Interviewer: What is the target?

Designer: The beta subunit of DNA polymerase from Limnochorda pilosa, possibly just one domain of it.

Interviewer: And the site?

Designer: One side is a helix carrying D13, L16, D17, E20, R21 and R24. The other includes a strand with Y102, V103 and L104, plus nearby V98, T109, L112 and T116.

Interviewer: The target sequence is: MSDVTMAEHPLSDAILDALERYFRDRPEVSLAFLFGSTARGQARAGSDLDFAILIERDAVDGFDRSQMVWDLMHLCKREDVDLVLLNRASPLMTHRVVRDGYVLFARNTRVLAEFTIRAVQSYVDTRPLRELKHRRLHQRLAAGLRAGRGHPSPTPRTTTASFGNT

The starting nanobody, numbered sequentially rather than by an antibody scheme, is: EVQLQASGGGLVQAGGSLRLSCAASRSTFFSLVVGWYRQAPGKQRELVASISRLGSADYPDSVKGRFAISRDNAENTVYLQMNSLKPEDTAVYYCNTLRVRPNGFWGQGTQVTVSS

The predicted pose of the binder on its target:
């Protein structure tokens, strides 16, 4: 056995076995992940167990999220369970799951491969918009700080220096 | 991060067999889904087998029926039995946990070369 002291998965083997059986027994579930600080071995008191699932498209509208959360709480013997439905998650959230998550269950190799490709592509494709929105927020905050005098173009005697810009 | 090491490659004639091994440095290796991947020169790495904690295996159509993945929890090892090998199976083979990070650490692979 290696002497490596890396952080370990926080769930027992018995619980991990029960989770695989649970997801496999639900035909609508294609993928299941454990992610967040728990998956990285960095969980603290009060940290949630963060699960994410991908389900069949035709099951999305009828999916009972509260029932699955309840089931997971009982299987894991914990009340601090959160569940993300990847079918409706943002590209940012989906990328976090892909980046940080461990696969608890995959119905087949094709579903996992296709999901991974789509998740990475969607995140990359939307990055410019996220950066633009952030930049616009900073611009509005800076403009508000400069516009505190009631006129668009302030400064009494130094106006030549500062008000030639725009 | 779990370090997985692939071994057992070599040169074989078409129609032959090889058995690859994947060993982990940590006992927590068996709390995860494990995959075998391969990469031929100039091609992207592709998943060719996966095995769950409970031993459920899956394969893409290109190798189904010819490859068999198995795991031995007591030996902390996953195997890939490759039968009826074809020249197009020539590649470097890697094992890793089923994580989807394209830039994750892969370790060294093991070369499999299938000659006609």
């Amino acid at each position: 056995m290696s002497d490596v002291t890396m952080a370990e998965h926080p769930l027992s083997d018995a619980i991990l076995d029960a989770l695989e059986r649970y997801f496999r027994d639900r035909p609508e579930v294609s993928l299941a992940f454990l992610f967040g600080s728990t998956a990285r071995g960095q969980a603290r008191a009060g940290s949630d167990l963060d699960f994410a699932i991908l389900i069949e498209r035709d099951a999305v509208d009828g999916f009972d999220r509260s029932q699955m959360v309840w089931d997971l709480m009982h299987l894991c013997k914990r009340e601090d369970v959160d569940l993300v439905l990847l079918n409706r998650a943002s590209p940012l959230m989906t990328h976090r799951v892909v980046r940080d998550g461990y696969v608890l269950f995959a119905r087949n190799t094709r579903v996992l491969a296709e999901f991974t490709i789509r998740a990475v592509q969607s995140y990359v494709d939307t990055r410019p918009l996220r950066e633009l929105k952030h930049r616009r927020l900073h611009q509005r905050l800076a403009a508000g700080l400069r516009a505190g005098r009631g006129h668009p173009s302030p400064t009494p005697r130094t106006t030549t220096a500062s008000f030639g810009n725009t | 991060e779990v370090q997985l090491q692939a071994s057992g490659g070599g040169l074989v004639q078409a129609g032959g067999s090889l058995r690859l091994s994947c060993a982990a440095s940590r006992s927590t290796f068996f709390s995860l889904v494990v995959g075998w991947y391969r990469q031929a020169p100039g091609k992207q790495r592709e998943l060719v087998a996966s095995i769950s904690r409970l031993g459920s295996a899956d394969y893409p159509d290109s190798v189904k029926g010819r490859f068999a993945i198995s795991r031995d929890n007591a030996e902390n090892t996953v195997y890939l039995q490759m039968n009826s090998l074809k020249p197009e199976d020539t590649a470097v083979y890697y094992c890793n946990t089923l994580r989807v990070r394209p830039n994750g650490f892969w370790g060294q692979g093991t070369q499999v070369t299938v000659s006609s």

What kind of evidence is there?

Designer: All structures and outcomes here are computed predictions about the interface, not measurements. Each design makes substitutions in the best nanobody so far, the parent, and is compared with it.

Interviewer: Take S50T and D58T in CDR2. S50 grazes target T109, while D58 rests against target N108 and hydrogen-bonds to T109.

Designer: Predicted affinity falls sharply, and no reliable pose emerges. Threonine may be unable to reproduce the carboxylate's hydrogen bonds, though S50T could also contribute.

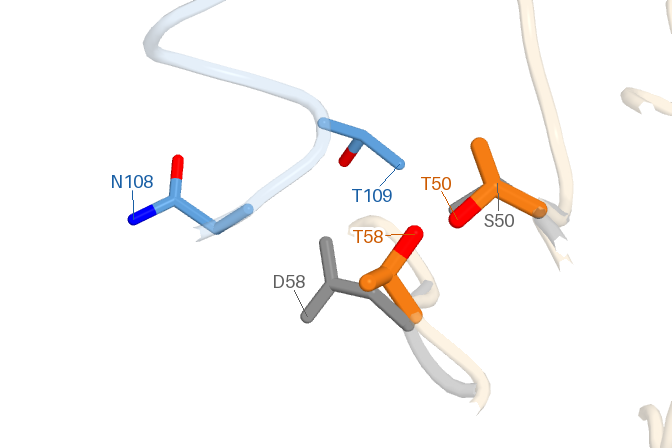
D58T and S50T laid onto the parent's pose near target N108 and T109, with old side chains gray, new ones orange and target residues blue. Only one of the repeated predictions is pictured each time, with dashes for its possible hydrogen bonds; the text goes by what most predictions agree on, which may be fewer bonds.

Interviewer: What about S56Y with R101L? S56 hydrogen-bonds to target R24, and R101, in CDR3, to the backbone of target R99.

Designer: This design is predicted to bind much more tightly and becomes the parent. Y56 lies against target R24, and L101 against target V98. Both add nonpolar contact, and leucine removes a positive charge beside a target arginine, so either could explain the gain.

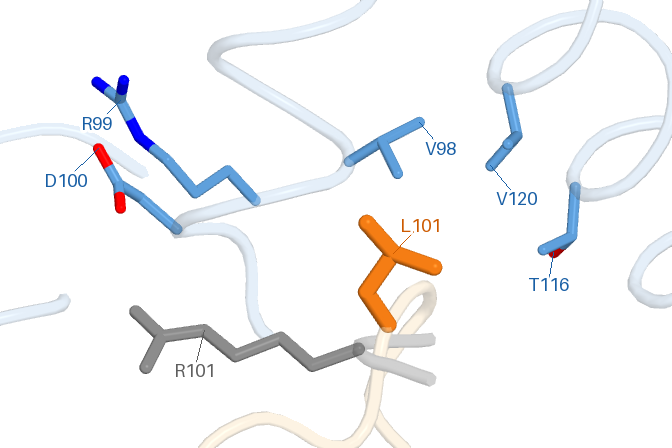
R101L among target V98, R99 and T116.

Interviewer: S52K and D58Q? S52 hydrogen-bonds to target E20, and D58 to T109.

Designer: They come out far behind in the prediction, without a dependable pose. Lysine complements glutamate in charge but may be too long here, and glutamine lacks aspartate's charge.

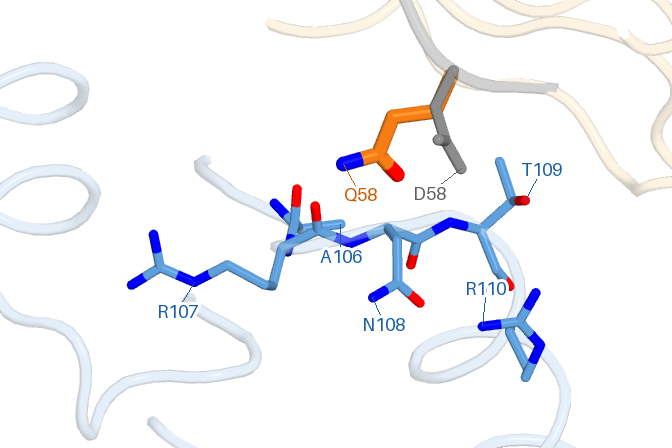
D58Q laid onto the parent's pose beside target N108 and T109.

Interviewer: Now L32M, Y56D and N103D. L32, in CDR1, contacts target H9 and Y102, Y56 covers R24, and the nanobody's N103 brushes target R99.

Designer: Predicted binding is much weaker. M32 only skims the target strand, and D103 has no stable partner. D56 forms a salt bridge with target R24 but sits near E20, where repulsion may offset it.

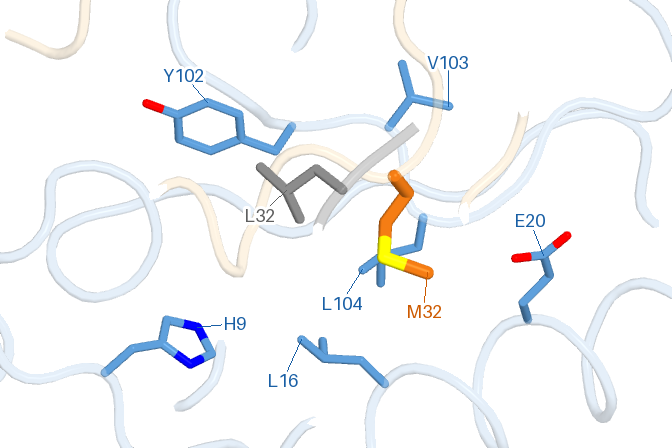
L32M near target H9, Y102 and L104.

Interviewer: How about L54P and R99F? L54 contacts target D17 and E20, bonding to E20 through its backbone. The nanobody's R99 lies against target Y102 and hydrogen-bonds to it.

Designer: Predicted affinity drops steeply, and the pose is uncertain. Proline has no backbone NH to donate, and phenylalanine's ring cannot replace arginine's hydrogen bonding. Either loss might be enough.

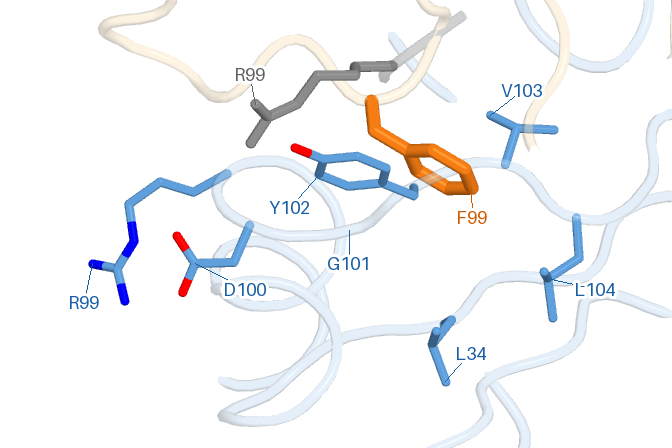
R99F laid onto the parent's pose near target G101 and Y102.

Interviewer: Consider R53K with L101F. R53 forms salt bridges with target D13 and D17, and L101 touches V98.

Designer: The pair is predicted to bind more weakly. The pose shifts, and K53 keeps only the bridge to D17. F101 reaches target H95, V98, R99 and V120, but that broader contact may not repay the lost bridge.

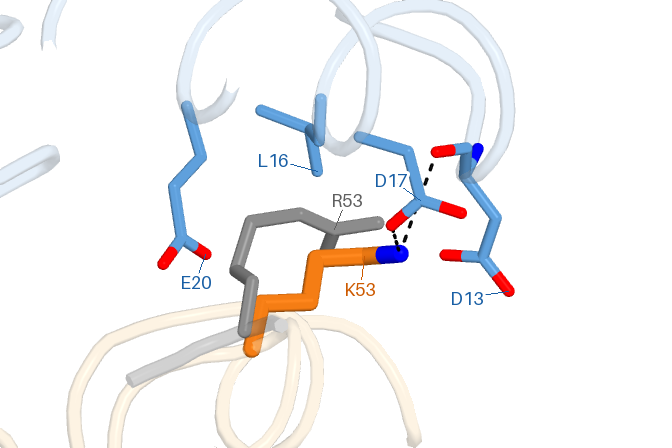
R53K by target D13 and D17, with the parent laid onto the new pose.

Interviewer: And R26S with L54Y? R26 pairs with target D3, while L54 rests on D17 and E20.

Designer: That comes out far behind in the prediction, with no trustworthy placement. Serine gives up a salt bridge, and tyrosine may be too bulky against the helix.

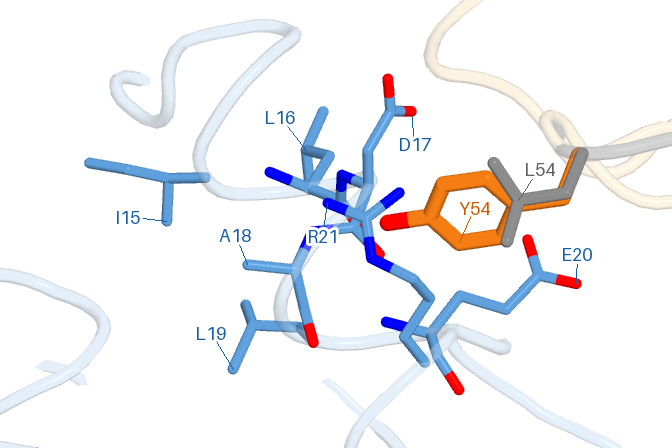
L54Y laid onto the parent's pose by target D17, E20 and R21.

Interviewer: What do S31R and V100P do? S31 lightly touches target H9, D13 and L16. V100 sits among target F33, V98, F115 and T116.

Designer: Predicted affinity rises, and both carry forward. R31 forms a salt bridge with target D13 and a hydrogen bond to L11's backbone. P100 stays in the largely nonpolar patch, trading F115 for L112, and may stiffen CDR3. Their contributions can't be separated here.

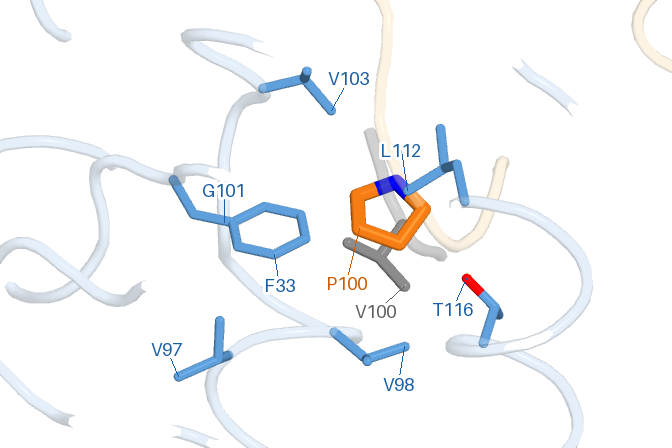
V100P among target F33, V98, L112 and T116.

Interviewer: Then Y56W, D58N and P100M, which touch target R24, T109 and that patch, respectively?

Designer: The design is predicted to bind far more weakly. W56 and M100 keep their predecessors' contacts, but N58 loses both hydrogen bonds to target T109, and the nanobody's R31 loses its bond to L11. The missing carboxylate at 58 is a plausible cause.

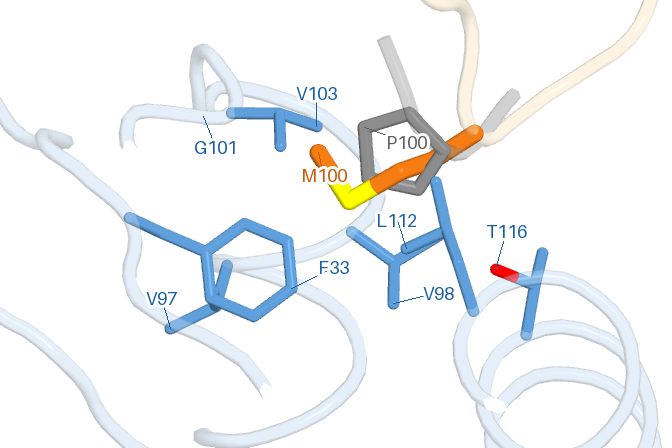
P100M among target F33, V98, G101 and L112.

Interviewer: L32F and D58E? L32 now touches target M6, L16 and Y102, and D58 still bonds to T109.

Designer: Predicted affinity is about level, so the parent stays. F32 contacts target L34, Y102 and L104. E58 preserves both hydrogen bonds, suggesting that the carboxylate matters more than its exact reach.

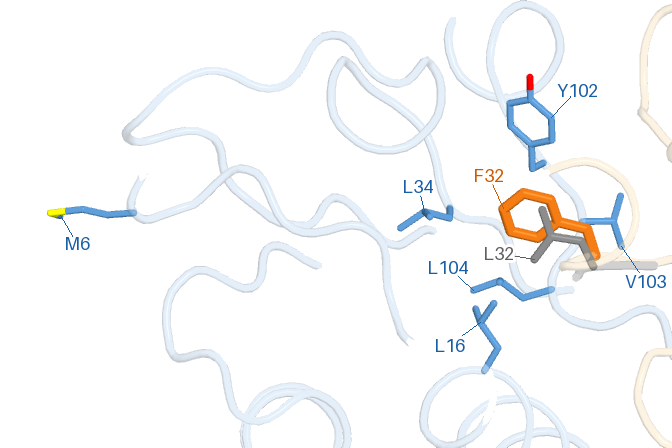
L32F near target L34, Y102 and L104.

Interviewer: Take Y56R with L98P. Y56 leans on target R24. L98 contacts target V103 and L112, with a backbone-to-backbone hydrogen bond to V103.

Designer: Predicted binding weakens greatly, and no convincing pose remains. Proline may disrupt that backbone pairing, while arginine would bring a like charge toward R24.

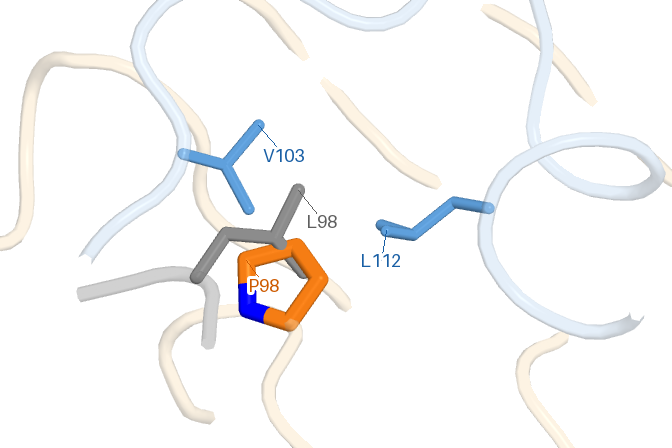
L98P laid onto the parent's pose by target V103 and L112.

Interviewer: What of T28M and Y56E, where T28 touches target A7 and Y56 touches R24?

Designer: They finish far behind in the prediction. M28 finds no lasting contact, the pose moves, and E56 forms a salt bridge with target R65 instead. A new charge pair apparently doesn't compensate for the disturbed interface.

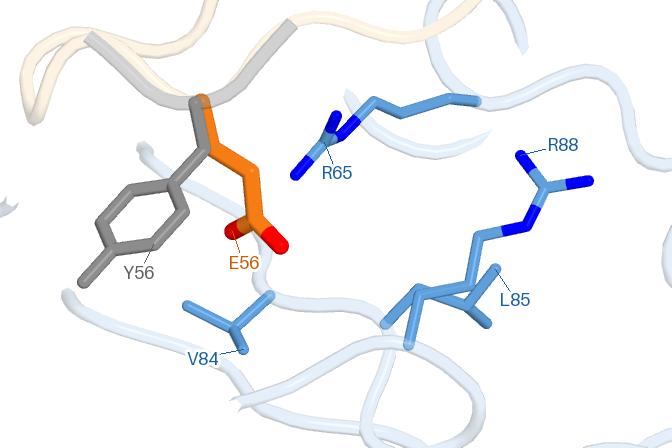
Y56E near target R65, with the parent laid onto the new pose.

Interviewer: Now V33H, S50F and L54I. V33 contacts target V103, S50 grazes T109, and L54 lies along D17, E20 and R21.

Designer: Predicted affinity falls. H33 bonds to the backbone of target V103 and L104, F50 contacts A106, N108 and T109, and I54 keeps leucine's contacts. Meanwhile, the nanobody's R31 loses target L11 and L16, so the larger side chains may displace their neighbors.

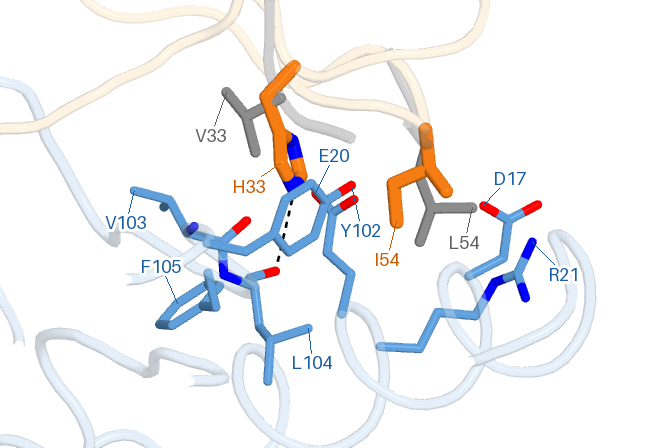
L54I and V33H near target D17, E20, V103 and L104.

Interviewer: F29I with R53S? F29 has no consistent target contact, and R53 bridges D13 and D17.

Designer: This is predicted to bind much more weakly, with no credible pose. Losing both salt bridges is the likeliest reason, although F29 could help shape CDR1.

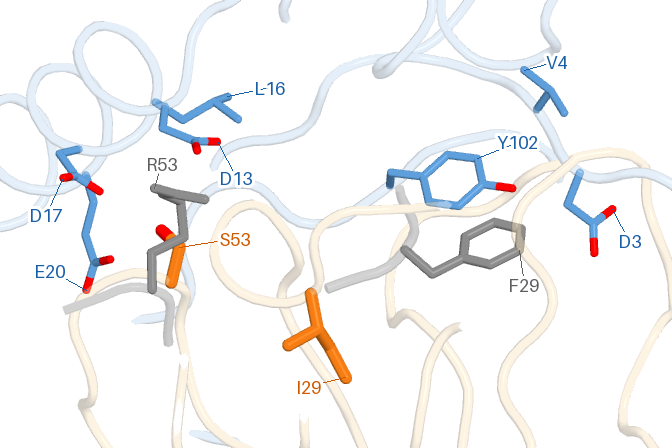
R53S and F29I laid onto the parent's pose near target D13, D17 and Y102.

Interviewer: How do R31L, D58E and T97E fare? R31 engages target A7, L11, D13 and L16, D58 bonds to T109, and T97 contacts Y102.

Designer: They come out ahead in the prediction and give the new parent. L31 has no steady partner, E58 keeps its bonds, and E97 only brushes target Y102. In a shifted pose, L32 gains target L104 and P100 gains V103, while V33 and L98 lose V103. The contacts don't clearly explain the gain, but R31's salt bridge appears dispensable.

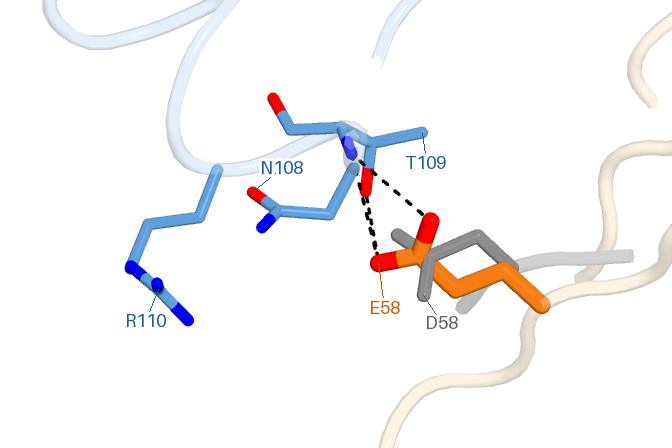
D58E beside target N108, T109 and R110.

Interviewer: And L54I with L101V? L54 lines the target helix, and L101 now touches target V98, R99 and T116.

Designer: Predicted affinity is essentially unchanged, and the parent is kept. I54 retains the helix contacts, while V101 touches only V98. Both positions seem to tolerate a similar aliphatic side chain.

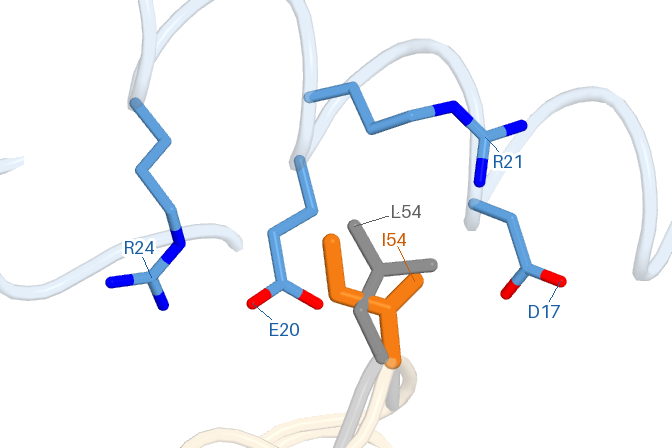
L54I against target D17, E20 and R21.

Interviewer: What about Y56R with R99I? Y56 covers target R24, and the nanobody's R99 lies on target Y102 and bonds to G101's backbone.

Designer: Predicted affinity falls a long way. The pose shifts and I99 loses steady contact. R56 bonds to the backbone of target R107 but sits close to R24. Repulsion and the lost CDR3 contacts could both contribute.

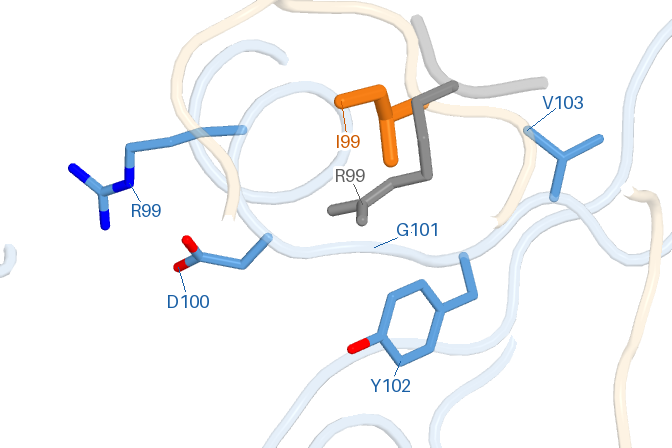
R99I near target G101 and Y102.

Interviewer: Which design is best overall?

Designer: The one carrying S31L, S56Y, D58E, T97E, V100P and R101L. It is predicted to bind much more tightly than the start, with a confidently modelled interface.

Its sequence is: EVQLQASGGGLVQAGGSLRLSCAASRSTFFLLVVGWYRQAPGKQRELVASISRLGYAEYPDSVKGRFAISRDNAENTVYLQMNSLKPEDTAVYYCNELRPLPNGFWGQGTQVTVSS

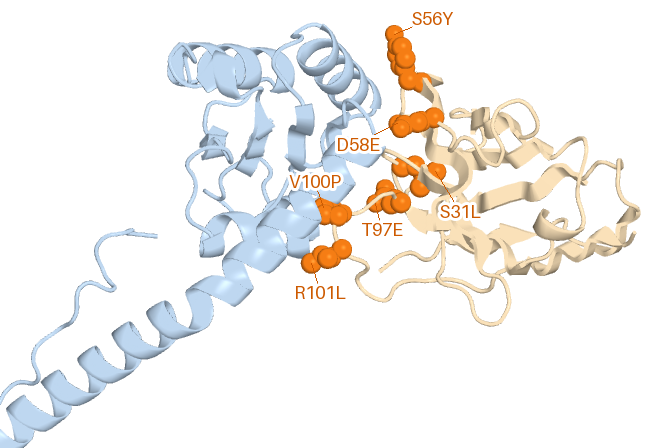
The final complex, with the target pale blue, the nanobody pale orange and side chains that differ from the start as orange spheres.

Interviewer: So what does this target want from a binder?

Designer: Since substitutions came in groups, single-position preferences are inferences. In CDR2, the predictions favor serine at 52 for target E20, arginine at 53 for D13 and D17, leucine or isoleucine at 54 along the helix, tyrosine at 56 against R24, and a carboxylate at 58 for T109.

In CDR3, they favor leucine at 98, proline at 100 and an aliphatic residue at 101 over the patch around target V98, L112 and T116, with arginine at 99 against Y102. A hydrophobic residue at 32 in CDR1 also meets Y102.

They argue against a charge at 56, neutral replacements at 58, proline at 54 or 98, and giving up either arginine at 53 or 99. Extra bulk or a new salt bridge is no guarantee of tighter predicted binding.